# Modifying a minibinder for the glycine cleavage system H protein

The target was the glycine cleavage system H protein.

Target sequence: MLAFRAIARPVAALRVRPVVAPRAAMMAMRFASTKKFSEDHEWVVVDNGVATIGITEYAQKALGDVVFVELPSVGSEIESGESIGGVESVKAASDIYAPVSGTVEEINEALGDQPSLVNKAAETDGWLAKIKLSEPGEVNELMDAEAYATFCEEQ

Starting minibinder: SLSKEELEREIMKIFEEFSVEQMSRAIALFRERAPLYSEEVQRQGIRILVIGKNFVEAGNSEAIRQVAIKVLREMTVEALRVVLRILREVRAQ

All structures and binding effects described here were computed, and however plausible they seem, none was measured.

## V50L and I51V

The first variant combined V50L and I51V in the binder's helix 3, and predicted affinity fell sharply relative to the starting design.

Val50 had rested against the target's Phe68 and Pro115, and Ile51 against the target's Val67 and Phe68. The variant could not be placed reliably on the target, so its contacts were unknown. Both changes preserved hydrophobicity but altered shape: leucine branches farther from the backbone than valine, and valine is a carbon shorter than isoleucine. The fit around Phe68 may have been sensitive to such differences, although neither change could be blamed individually. The starting design remained the reference, the best design so far.

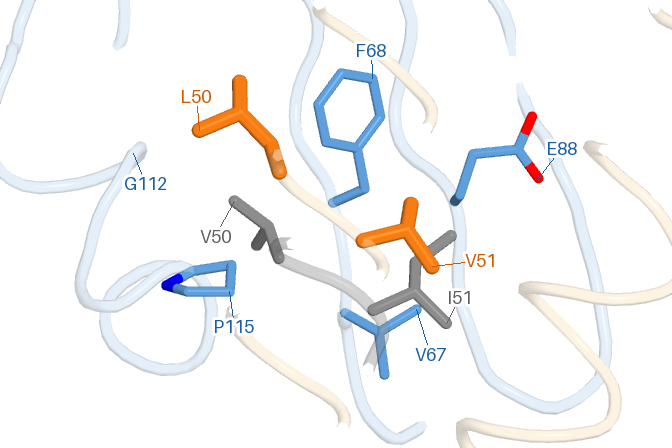
V50L and I51V near the target's Val67, Phe68 and Pro115, with old side chains in gray, new ones in orange and target residues in blue. Dashes in these pictures mark polar contacts in a single prediction; the description keeps to bonds found in a majority of the models.

## R43Q and A63G

Pairing R43Q in helix 3 with A63G in helix 4 was expected to reduce affinity.

The binder's Arg43 had formed a salt bridge with the target's Glu70, and Ala63 had touched Val90 in a target loop. No dependable binding arrangement emerged for the variant. Glutamine lacks the charge for a salt bridge, while glycine gives up alanine's methyl group and tends to destabilize helices. Either loss could have mattered, and both changes were dropped.

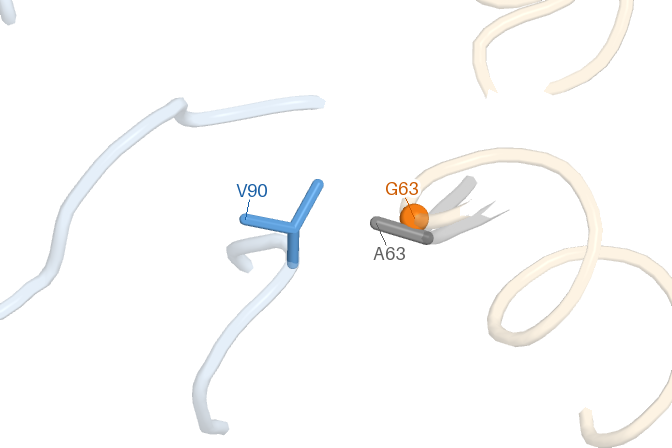
A63G beside the target's Val90.

## V50R and G52A

With V50R and G52A, both in helix 3, the next variant outperformed the reference in silico.

Arg50 kept valine's contact with the target's Phe68 but reached Gly112 in place of Pro115. Arginine can lay the hydrocarbon part of its side chain along an aromatic ring while its charged tip stays exposed. Nearby, the binder's Lys53 replaced Arg31 as the salt-bridge partner of the target's Asp113, and Ile51 lost its contact with the target's Val67.

Position 52 made no lasting target contact as either glycine or alanine, though alanine may have steadied the helix. The contributions could not be separated, and the pair became part of the new reference.

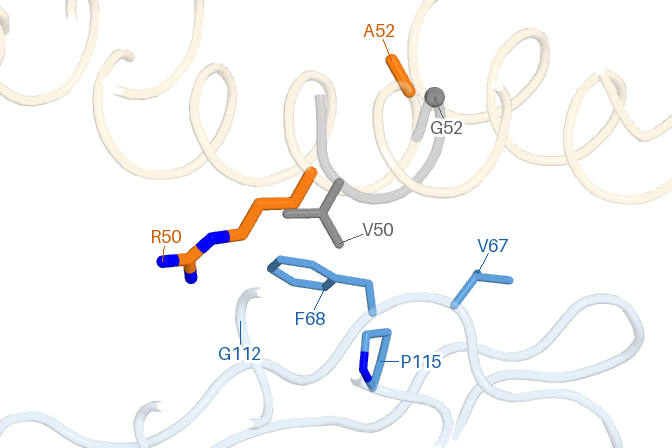
V50R and G52A with the target's Val67, Phe68, Gly112 and Pro115.

## R47Y and N54W

Introducing R47Y and N54W into helix 3 was predicted to be very harmful.

The binder's Arg47 had served two purposes, lying against the target's Phe68 and forming a salt bridge with Glu88. Asn54 had only grazed the target's Val66, Val67 and Pro115. Modelling gave no trustworthy complex for the variant. Tyrosine could not supply the positive charge, and tryptophan may have been too bulky for the space at position 54. The reference was kept.

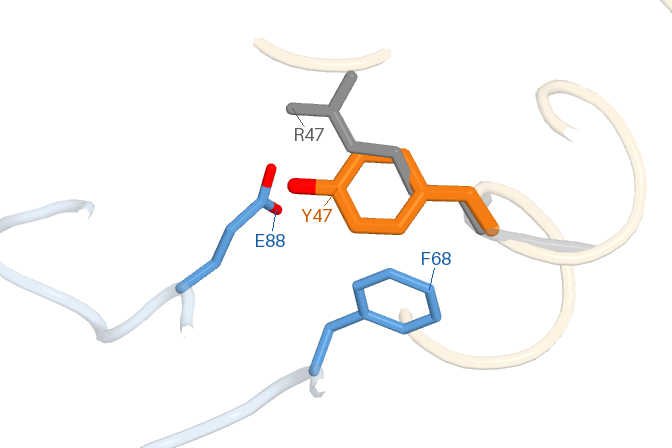
R47Y near the target's Phe68 and Glu88, with the variant superimposed on the earlier design's pose.

## V71T

The single change V71T, in helix 4, lowered predicted affinity.

The binder's Val71 had made only marginal contact with the target's Glu88, and threonine did the same, so the contacts did not explain the result. Exchanging a methyl group for a hydroxyl may have disturbed the binder's own nonpolar packing. Valine was retained.

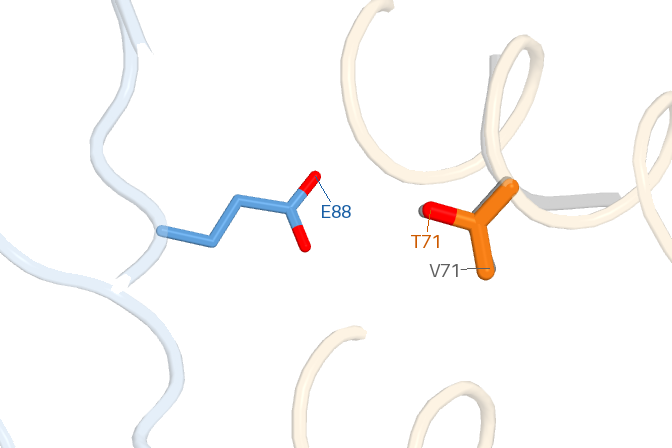
V71T next to the target's Glu88.

## I51M and K53Q

A variant carrying I51M and K53Q in helix 3 underperformed the reference by a wide margin in silico.

In the reference, Ile51 sat against the target's Phe68 and Lys53 paired with Asp113. The variant's position on the target was too uncertain to assign contacts. Methionine is more flexible than isoleucine and may have supported the ring less well, while neutral glutamine could not reproduce the charge pair. Their separate effects were unknown, and neither was carried forward.

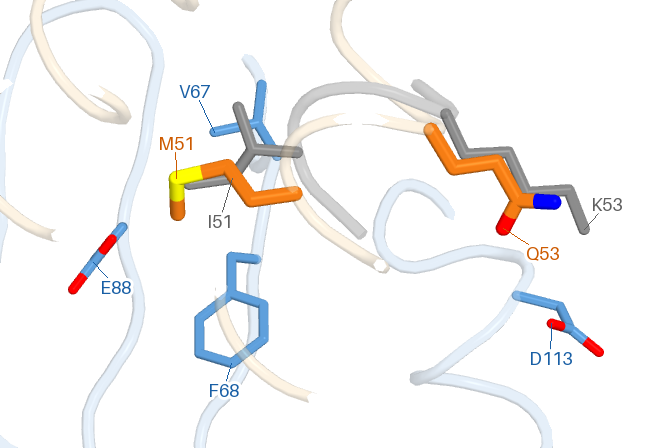
I51M and K53Q with the target's Val67, Phe68, Glu88 and Asp113.

## R47K and I64L

Together, R47K in helix 3 and I64L in helix 4 were predicted to be harmless, leaving affinity about the same.

Like arginine, Lys47 lay against the target's Phe68 and formed a salt bridge with Glu88, against which it also nestled. Leu64 maintained isoleucine's contact with the target's Val67. Each replacement preserved the chemistry of the original, which probably explained the tolerance: a long, positive side chain at 47 and an aliphatic one at 64. With no clear gain, the reference stayed as it was.

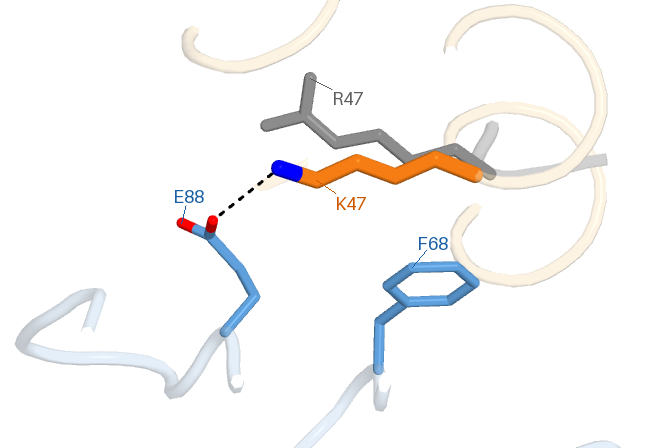
R47K beside the target's Phe68 and Glu88.

## I46F and E57K

Predicted affinity dropped steeply when I46F and E57K were made in helix 3.

The binder's position 46 only brushed the target's Phe68, whether as isoleucine or phenylalanine. Glu57 had had no stable partner on the target, whereas Lys57 formed a hydrogen bond to the backbone of Asp113. The binder's Asn54 also gained contact with the target's Pro115.

These added contacts did not account for the decline. The larger ring or the charge reversal might have disturbed the binder itself, but the cause remained unclear. Both changes were discarded.

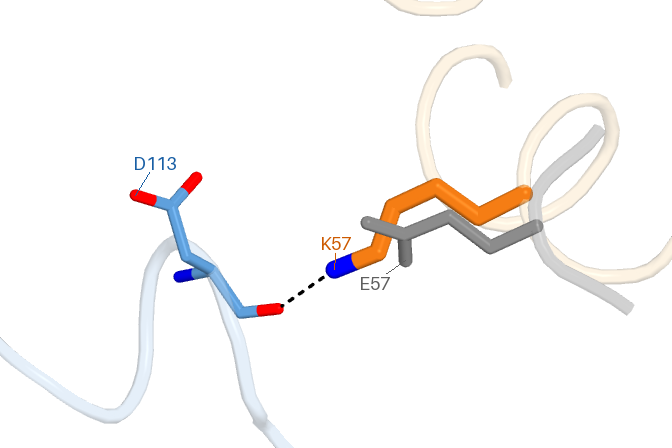
E57K and the target's Asp113.

## R47L and A63L

R47L in helix 3, combined with A63L in helix 4, was expected to reduce affinity greatly.

No reliable pose was found for this variant. Leu47 could not replace arginine's salt bridge with the target's Glu88, and Leu63 added considerable bulk where alanine had met the target's Val90. Both variants that removed the charge at position 47 had fared badly, while the one with lysine had held level. This suggested a need for positive charge, although each variant included a second change. The reference was unchanged.

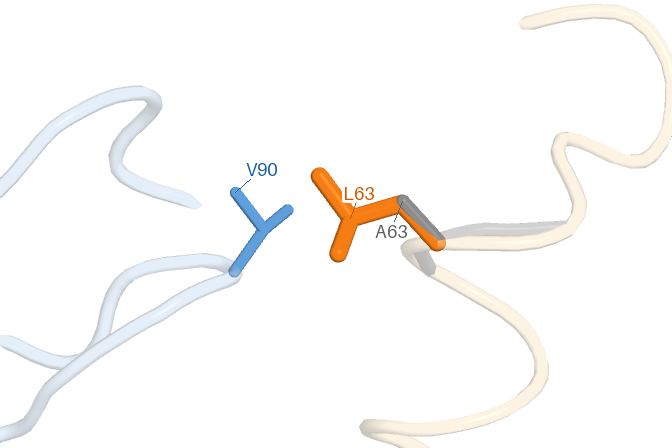
A63L near the target's Val90, with the variant overlaid on the earlier design's pose.

## I51V

Made alone, I51V in helix 3 was predicted to be harmful.

The binder's Val51 still touched the target's Phe68, as isoleucine had. The shorter side chain probably filled the space beside the ring less completely. This variant isolated a cost for I51V, suggesting that it had contributed to the first variant's decline, although the surrounding sequence now differed. Ile51 stayed.

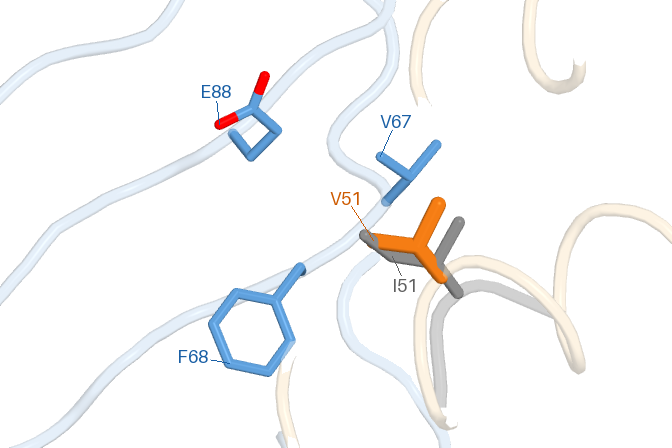
I51V with the target's Val67, Phe68 and Glu88.

## R50V and A63E

The combination of R50V in helix 3 and A63E in helix 4 underperformed in silico.

Restoring Val50 brought back its contacts with the target's Phe68 and Pro115, at the expense of Gly112. The target's Asp113 again paired with the binder's Arg31 instead of Lys53. Because Ala52 was still present, this switch seemed to follow the residue at position 50.

Glu63 kept alanine's contact with the target's Val90 but brought a negative charge close to the target's Asp65. Repulsion there, the loss of Arg50, or both could have explained the outcome. Neither change was kept.

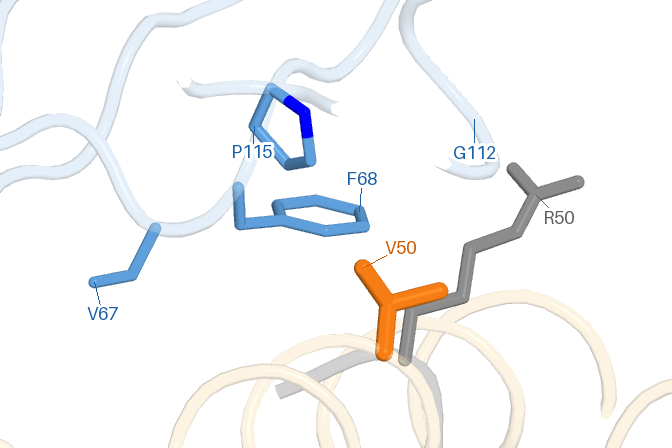
R50V near the target's Val67, Phe68, Gly112 and Pro115.

## I46H and V67I

With I46H in helix 3 and V67I in helix 4, predicted affinity fell a long way.

Ile46 had been at the fringe of the target's Phe68, and the binder's Val67 had rested on the target's Val90. The variant yielded no convincing bound structure. Isoleucine's extra carbon may have crowded the target loop. Alternatively, the binder may have needed an aliphatic residue at 46, since both variants with a ring there had fared badly. The reference was retained.

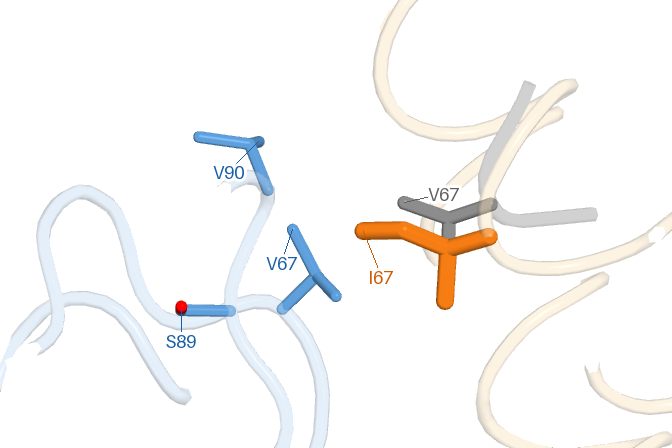
The binder's V67I change with the target's Val67, Ser89 and Val90.

## I64V and K70R

Two changes in helix 4, I64V and K70R, were together expected to enhance affinity.

Val64 preserved isoleucine's contact with the target's Val67. The binder's Lys70 had paired with the target's Glu88 in the starting design but had no consistent partner in the current reference, and Arg70 restored that salt bridge. Arginine's longer reach and broad charged group may have helped, although a better fit of the smaller Val64 was also possible. This variant became the reference.

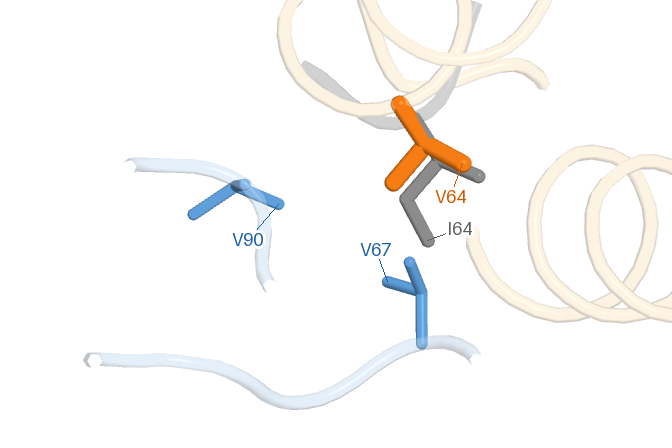
I64V beside the target's Val67 and Val90.

## N54V

On its own, N54V in helix 3 raised predicted affinity substantially.

In this reference, Asn54 had lain against the target's Val67. Val54 kept that contact and added one with Pro115, while the binder's Val67 lost a contact with the target's Glu88. The target's Val67 and Pro115 both offer nonpolar surfaces, so a compact hydrophobic side chain probably suited the space better than an amide, which is costly to strip of water. The earlier result with tryptophan was consistent with a limit on size. N54V was carried into the reference.

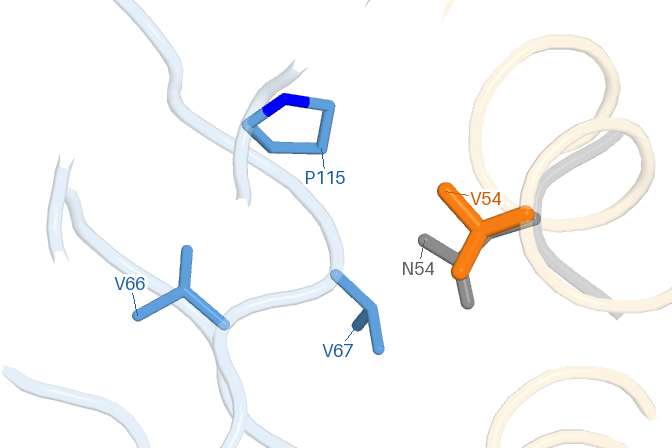
N54V among the target's Val66, Val67 and Pro115.

## R70H

Making R70H in helix 4 was predicted to be strongly harmful.

Arg70 no longer held a persistent target contact in this reference, and His70 made none either, so direct contacts did not explain the loss. Histidine is shorter and mostly uncharged at neutral pH. It may have weakened a longer-range attraction to the target's Glu88, or made the helix less stable. Arg70 was kept.

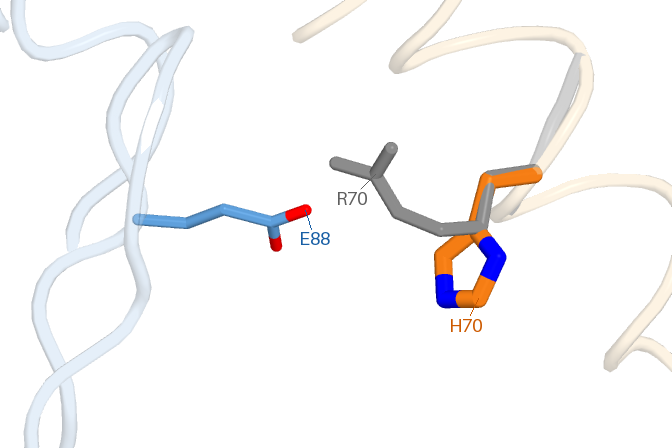
R70H near the target's Glu88.

## The final design

The best design overall carried V50R, G52A, N54V, I64V and K70R. It far outperformed the starting design in silico, and its interface was predicted with confidence.

Final sequence: SLSKEELEREIMKIFEEFSVEQMSRAIALFRERAPLYSEEVQRQGIRILRIAKVFVEAGNSEAVRQVAIRVLREMTVEALRVVLRILREVRAQ

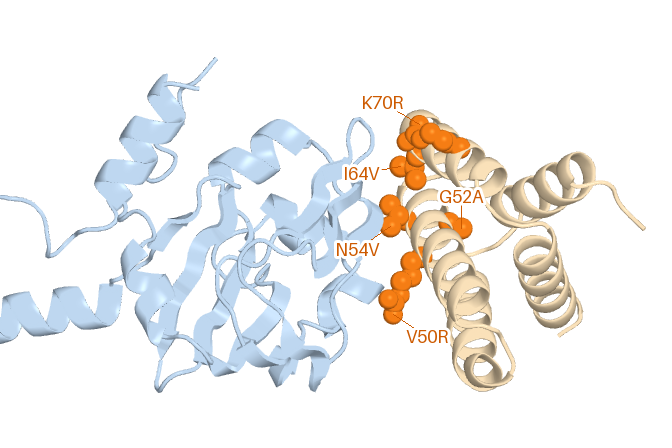
The whole final complex, with the target in pale blue, the binder in pale orange and the side chains that differ from the start as orange spheres.

## What this target wants from a binder

The predictions favored a close-fitting nonpolar core supplied by helices 3 and 4. The binder's Ile51 met the target's Phe68, where valine served less well. Val54, the clearest individual gain, spanned the target's Val67 and Pro115. The binder's Ala63 and Val67 rested on the target's Val90, while position 64 accepted several aliphatic side chains against the target's Val67.

Around this core, the models favored long, positive side chains. The binder's Arg43 paired with the target's Glu70, Lys53 with Asp113, and arginine or lysine at 47 with Glu88, while also covering Phe68. Arg50 lay along the target's Phe68 and Gly112. At binder position 70, arginine was strongly preferred to histidine even without a persistent salt bridge.

The predictions argued against shortening Ile51 or making Val71 polar. More tentatively, because these changes came in pairs, they disfavored removing the positive charges at binder positions 43, 47 and 53, placing rings at 46 or 54, enlarging 67, or replacing Ala63, including with an acid near the target's Asp65.